Editing a minibinder against a DUF3467 protein

The target is a DUF3467 domain-containing protein from Bacteroidota.

Target sequence: MGNNRINIEVPEEVADGEYANLAMISHSKSDFVFDFIRILPGLPKAKVKSRVIMTPEHAKRLAHALGENVSRYENQHGTIDSGSVTPDINLGPTAEA

Starting binder: DNDDLEINVVASLPESARKDPNYIFLEEVDAEYEARGKTVKFKVALYRDKKTGLIHVLLVSPQ

Computed backbone of the complex, before any changes:
Amino acid sequence: MGNNRINIEVPEEVADGEYANLAMISHSKSDFVFDFIRILPGLPKAKVKSRVIMTPEHAKRLAHALGENVSRYENQHGTIDSGSVTPDINLGPTAEA
Amino acid sequence: DNDDLEINVVASLPESARKDPNYIFLEEVDAEYEARGKTVKFKVALYRDKKTGLIHVLLVSPQ
Repeated sequence: MGNNRINIEVPEEVADGEYANLAMISHSKSDFVFDFIRILPGLPKAKVKSRVIMTPEHAKRLAHALGENVSRYENQHGTIDSGSVTPDINLGPTAEA
Repeated sequence: DNDDLEINVVASLPESARKDPNYIFLEEVDAEYEARGKTVKFKVALYRDKKTGLIHVLLVSPQ
């Protein structure tokens, strides 16, 4: 009889996580890509620290769950100052490249 | 080229952080992000959080 259970663990290599101060969210017809970036002063380049890929359906569920989690946080700890005032940046067929 | 590619930029600080004394301005830098043959250029302001020491990013409006 095989094992019918999956244990999910956080291995030591990722346990501390990656601090990010910028996120790029992009999508195409078939996927969503989340790039988590850390920009530091004095460096000529910043690199993507983590890239996560989801289906559009999964990304939609994540967005909802995250919104609900933030609401619970605010109920317990007070309103978070307004979110990012980041304008959307769209890349179309005529975008600069 | 992916002509249906859409990119959204999410910085760790809102515009109101410019007036919050907890955040110390460090510098403005130009940034360039490439995704699947498309290049997005934008400008960010870097701040240090006095309480945590962490570096935060505020997106400088393109206009």

All structures and outcomes described here are computed predictions, and none comes from an experiment.

The starting binder serves as the working design, against which the first variant tests V10→F and A11→Y. In the binder's first strand, V10 makes a backbone hydrogen bond with target A23, and A11 grazes target N21 and L22. This variant is expected to be a much weaker binder and is set aside. The binder shifts, F10 touches A23 without the backbone bond, and binder S12 loses its hold on target N21. Added bulk probably disrupts the strand pairing, though either edit could be responsible.

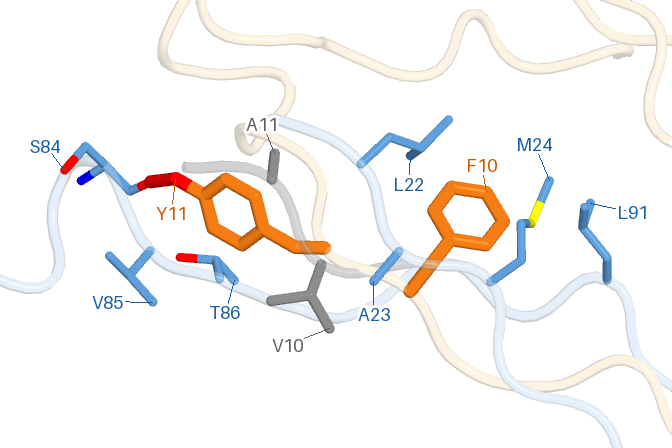
V10→F and A11→Y near target L22, A23 and T86, with old side chains gray, new ones orange and target residues blue. Only one of the repeated predictions is pictured each time, with dashes for its possible hydrogen bonds; only those that persist from model to model count as bonds in the text.

In the same strand, N8→S replaces a residue whose backbone pairs with target I25. The edit is predicted to boost binding, and it enters the working design. Serine keeps the backbone bond, while binder V9 loses contact with target L22. These contacts do not explain the gain.

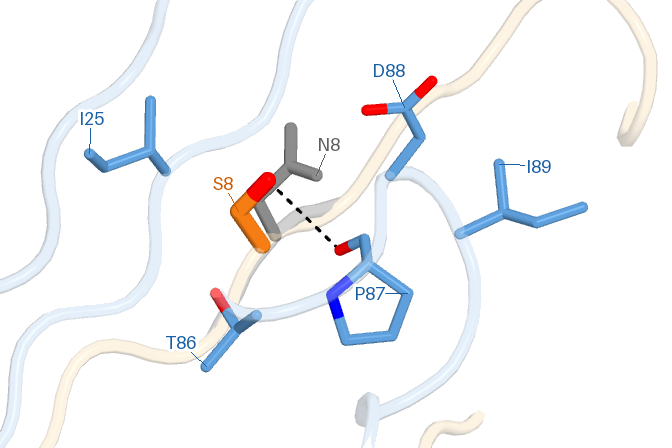
N8→S beside target I25, P87 and D88.

Next come D4→V, at a loop residue that brushes target H27, and L46→A, at a third-strand residue resting on target I39 and P41. Predicted binding is about the same, so neither is kept. A46 reaches only P41, but new contacts from binder V57 to target L22 and binder L59 to target I89 may compensate.

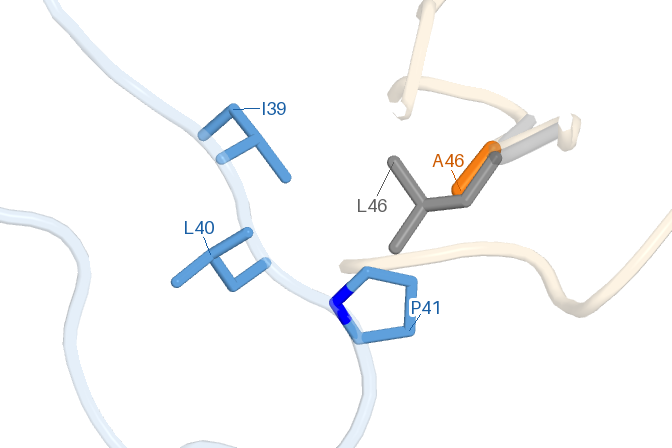
L46→A facing target I39, L40 and P41.

Another variant combines S12→Y and V57→H. Binder S12 lies against target N21 and pairs with its backbone, while V57, in the fourth strand, touches target N21 and I39. The pair is predicted to diminish binding sharply and is dropped. The binder cannot be placed reliably, so its new contacts are unknown. Larger side chains may crowd N21, but their effects cannot be separated.

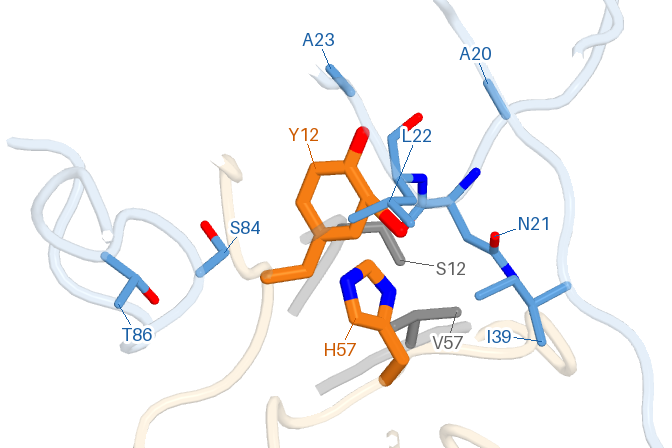
S12→Y and V57→H around target N21, L22 and I39.

A11→I changes only the alanine that grazes target N21 and L22. The result is expected to be a much weaker binder and is discarded. Isoleucine presses against target N21 and A23, the binder moves, and backbone bonds break between binder E6 and target H27 and between binder S12 and target N21. Together with the tyrosine variant, this suggests little room for a protruding side chain.

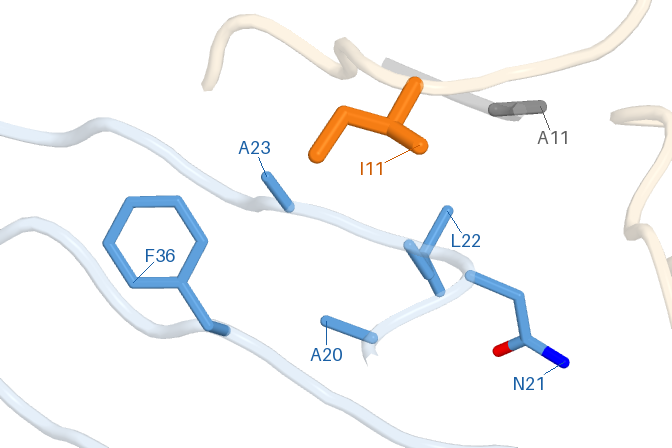
A11→I near target N21, L22 and A23.

E6→D shortens a residue that lies against target H27, pairs with its backbone and sits near the like charge of target D88. Binding is predicted to change little, and E6 stays. Aspartate still touches H27 but loses the backbone bond and is no longer close to D88, a loss and a relief that may cancel.

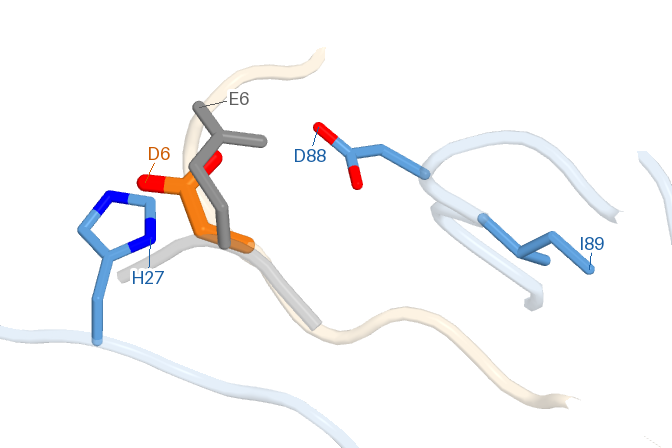
E6→D near target H27, D88 and I89.

In the third strand, F42→L alters a ring that covers target L22 and M24. The variant is expected to be a comparable binder and is not adopted. Leucine keeps only M24, while binder Y33 gains contact with target I37. A smaller hydrophobic side chain appears sufficient.

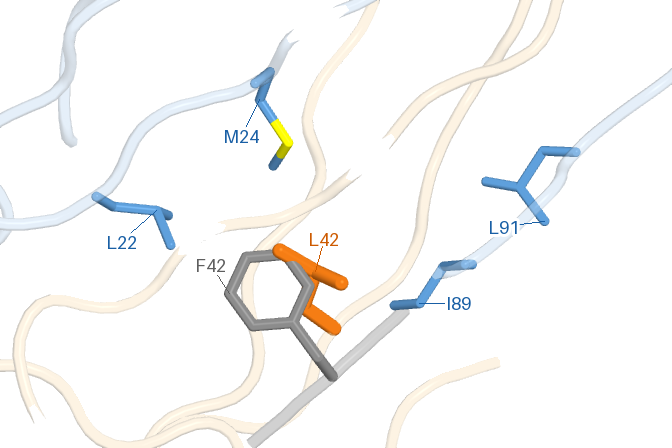
F42→L facing target L22 and M24.

V57→Q replaces the valine nestled against target N21 and I39. This edit is predicted to diminish binding greatly, so valine remains. Glutamine hydrogen-bonds to the N21 backbone and touches target L22, but leaves I39. One polar bond probably cannot pay for burying an amide and giving up a hydrophobic contact. The histidine variant also fits a preference for a compact, nonpolar residue here.

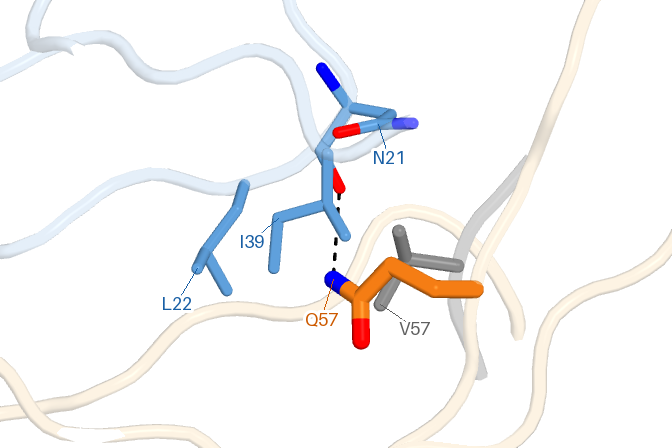
V57→Q among target N21, L22 and I39.

Farther along the fourth strand, V60→W changes a residue with no lasting target contact. Predicted binding holds level, and the edit is left out. Tryptophan finds no steady partner either, which probably explains why its size matters so little.

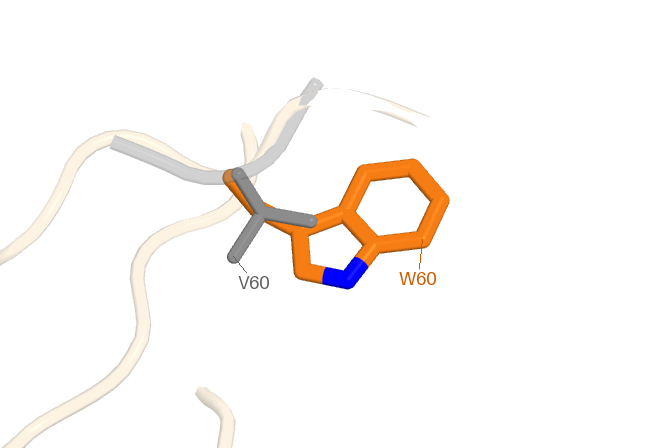
V60→W, with no target residue close enough to draw.

L5→S and S8→H are then made together. Binder L5 skims target S26 and H27, and S8 pairs with the backbone of target I25. The variant is expected to be about as strong a binder, and the working design stands. S5 hydrogen-bonds to the H27 backbone, and H8 keeps the I25 pairing while adding a bond to target N90. Binder E6 loses its hold on H27, however, which may offset those gains.

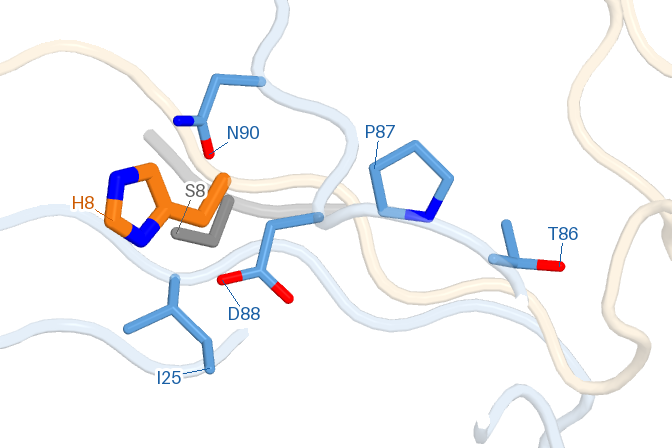
S8→H near target I25, D88 and N90.

S61→Y enlarges a fourth-strand residue that has no consistent partner on the target. No appreciable change in binding is predicted, and serine stays. The ring reaches target P87, but this peripheral contact seems to add little.

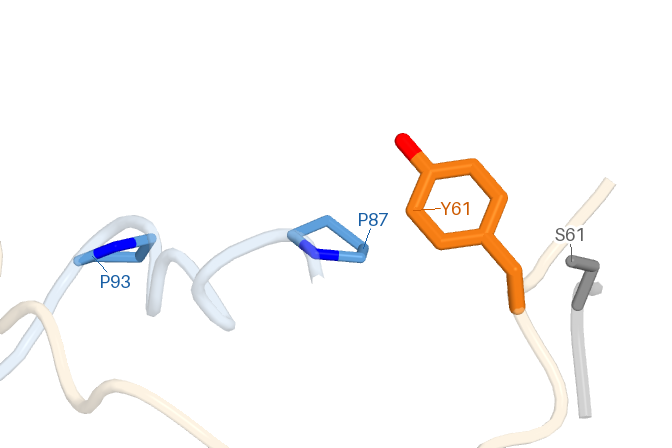
S61→Y near target P87 and P93.

In the second strand, A35→F replaces an alanine that likewise makes no steady target contact. The variant is expected to be a stronger binder and becomes the working design. Phenylalanine settles against target S26, V33 and R51, and binder Y33 gains contact with target I37. The ring probably covers surface that alanine cannot reach, with valine offering a hydrophobic partner and arginine a long side chain to lie against.

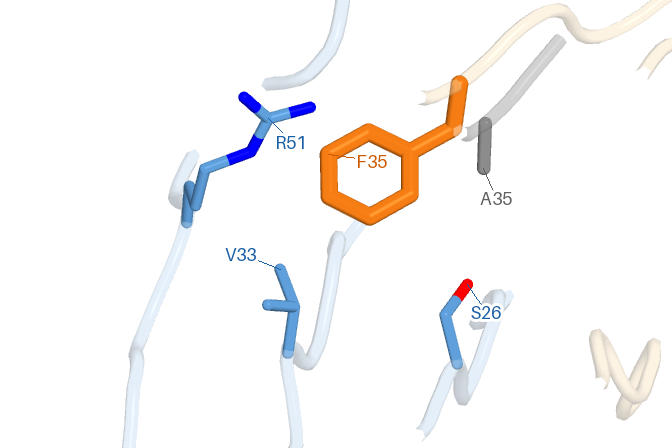
A35→F against target S26, V33 and R51.

H56→Q edits a fourth-strand residue in faint contact with target Y19 and N21. Predicted binding is essentially unchanged, and histidine is retained. Glutamine touches the same residues just as lightly, suggesting that this side chain contributes little.

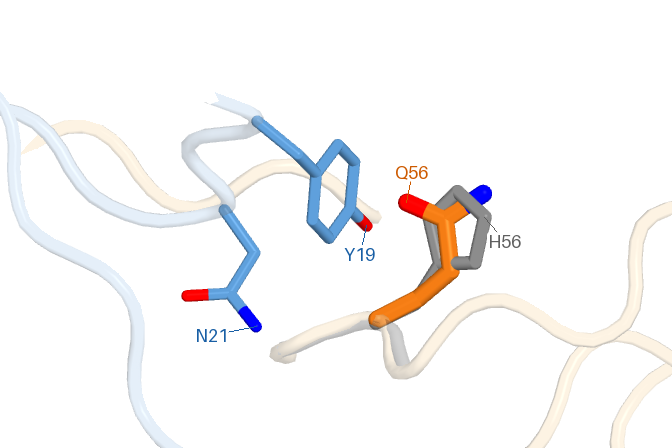
H56→Q near target Y19 and N21.

Near the binder's N terminus, D3→E lengthens a loop residue with no stable target contact. The edit is predicted to leave binding much as it is and is not kept. Glutamate preserves the charge and also fails to engage the target.

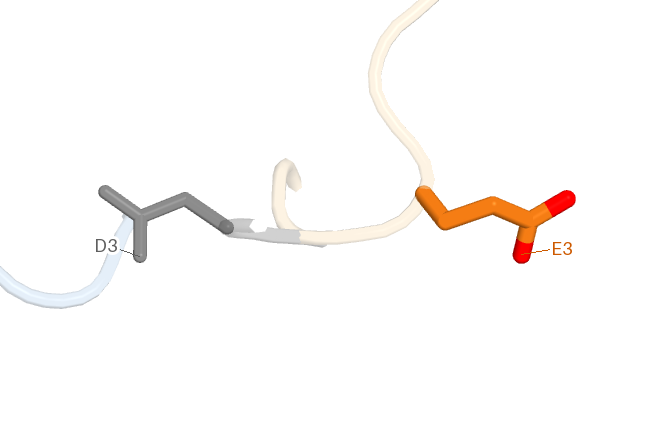
D3→E, with the old binder overlaid on the new placement and no target residue close enough to draw.

A11→P is paired with P62→Y. In the working design, A11 has a backbone hydrogen bond to target D88, while P62 has no steady target contact. Together the edits are predicted to boost binding, and both are carried forward. P11 loses the D88 bond and only brushes target N21 and L22, and Y62 finds no lasting partner. Binder V10, however, now nestles against target A23, and binder P14 reaches target G83. Compact, rigid proline may settle the strand without the crowding inferred for isoleucine and tyrosine, but neither edit can be credited alone.

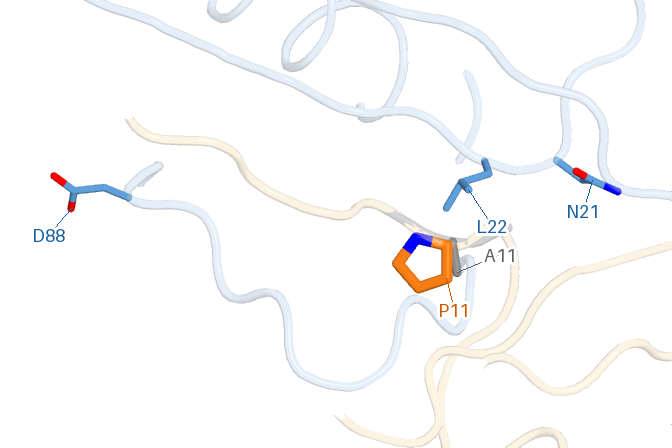
A11→P near target N21, L22 and D88.

F35→K and H56→Y change the ring lying on target S26, V33 and R51 and the histidine grazing target Y19 and N21. This variant is expected to be a weaker binder and is passed over. K35 hydrogen-bonds to S26 and still touches V33, but brings a positive charge close to R51. Y56 remains in faint contact, and binder D4 loses its hold on target S28 and K29. Charge repulsion and loss of the ring are plausible causes, though the tyrosine may contribute.

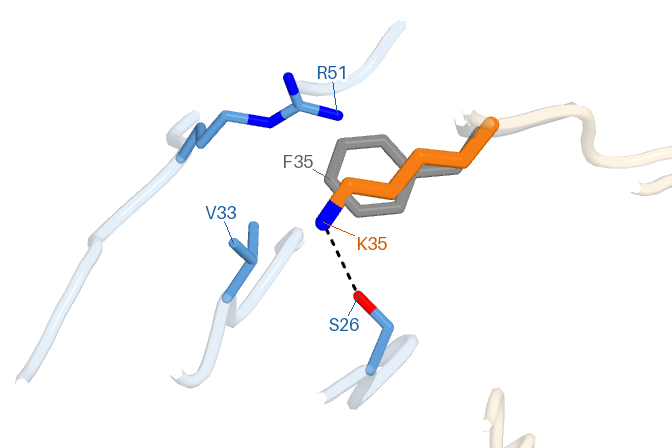
F35→K beside target S26, V33 and R51.

In the N-terminal loop, D4→E accompanies L5→V. Binder D4 rests on target S28 and hydrogen-bonds to the backbone of target K29, while L5 skims target S26 and H27. The predicted effect on binding is negligible, and neither edit is adopted. Both new residues touch the target only lightly, but binder R36 gains a hydrogen bond to S28, perhaps making up for the lost K29 bond.

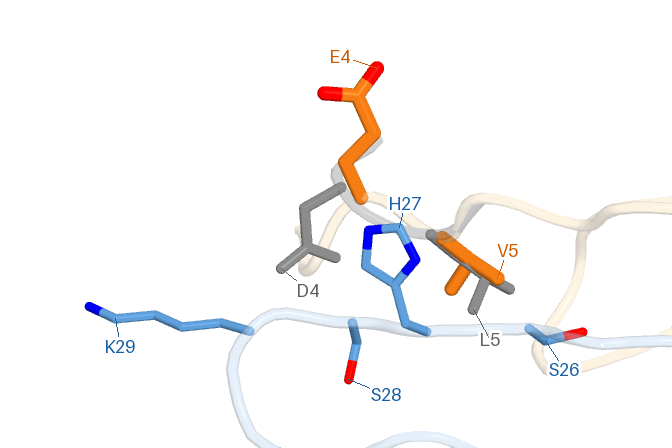
D4→E and L5→V along target S26, H27, S28 and K29.

L46→M replaces the leucine lying on target I39 and P41. The variant is expected to be an equally good binder, so leucine stays. Methionine keeps both contacts and adds target L40. Given the earlier alanine variant, this position seems to accept nonpolar side chains of quite different sizes.

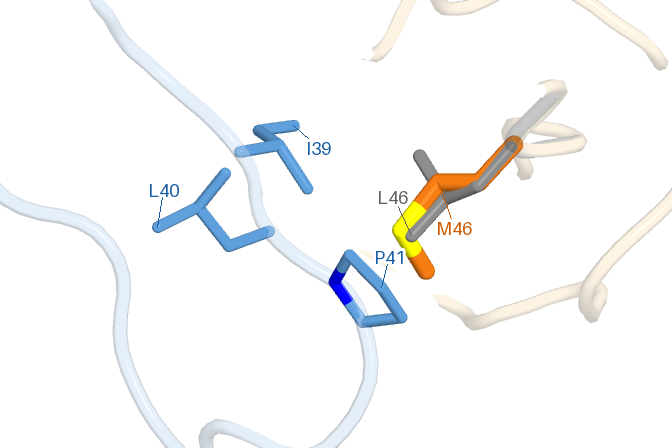
L46→M against target I39, L40 and P41.

The best design overall carries N8→S, A11→P, A35→F and P62→Y. It is expected to be a much stronger binder than the start, and its interface is modelled with confidence.

Final binder: DNDDLEISVVPSLPESARKDPNYIFLEEVDAEYEFRGKTVKFKVALYRDKKTGLIHVLLVSYQ

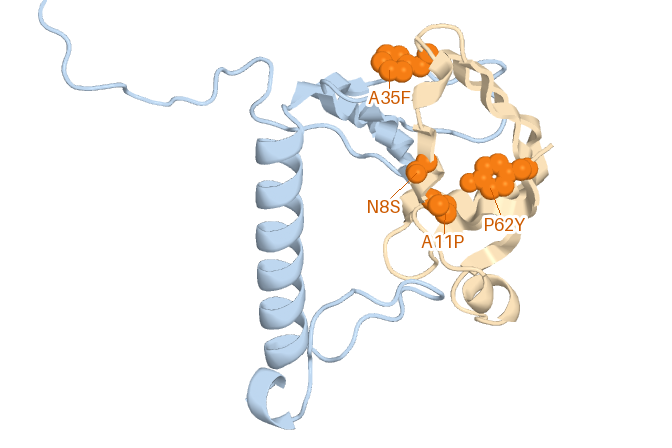
The whole final complex, with the target pale blue, the binder pale orange and side chains that differ from the start shown as orange spheres.

The predictions favor a binder that pairs with the target's strand, with binder E6, S8, V10 and S12 making backbone bonds to target H27, I25, A23 and N21. Serine is preferred to asparagine at binder position 8, though histidine is tolerated alongside L5→S. Position 11 appears to need a compact residue such as alanine or proline. Bulk at positions 10 to 12 is best avoided, since it accompanies large predicted losses even when it adds contacts.

Beside this strand, the predictions favor hydrophobic cover: binder V9, Y33 and F42 over target M24, a small nonpolar residue at binder position 57 against target N21 and I39, and an aromatic ring at binder position 35 against target S26, V33 and R51. Binder L26, L46 and I55 gather around target P41, and the modelled interface also includes a hydrogen bond from binder Y33 to target D35 and a salt bridge from binder R36 to target D31. Binder positions 42 and 46 accept other nonpolar side chains, while the edits tried at 3 to 6, 60 and 61 change little. Larger polar residues at position 57 are disfavored, as, probably, is a positive charge facing target R51.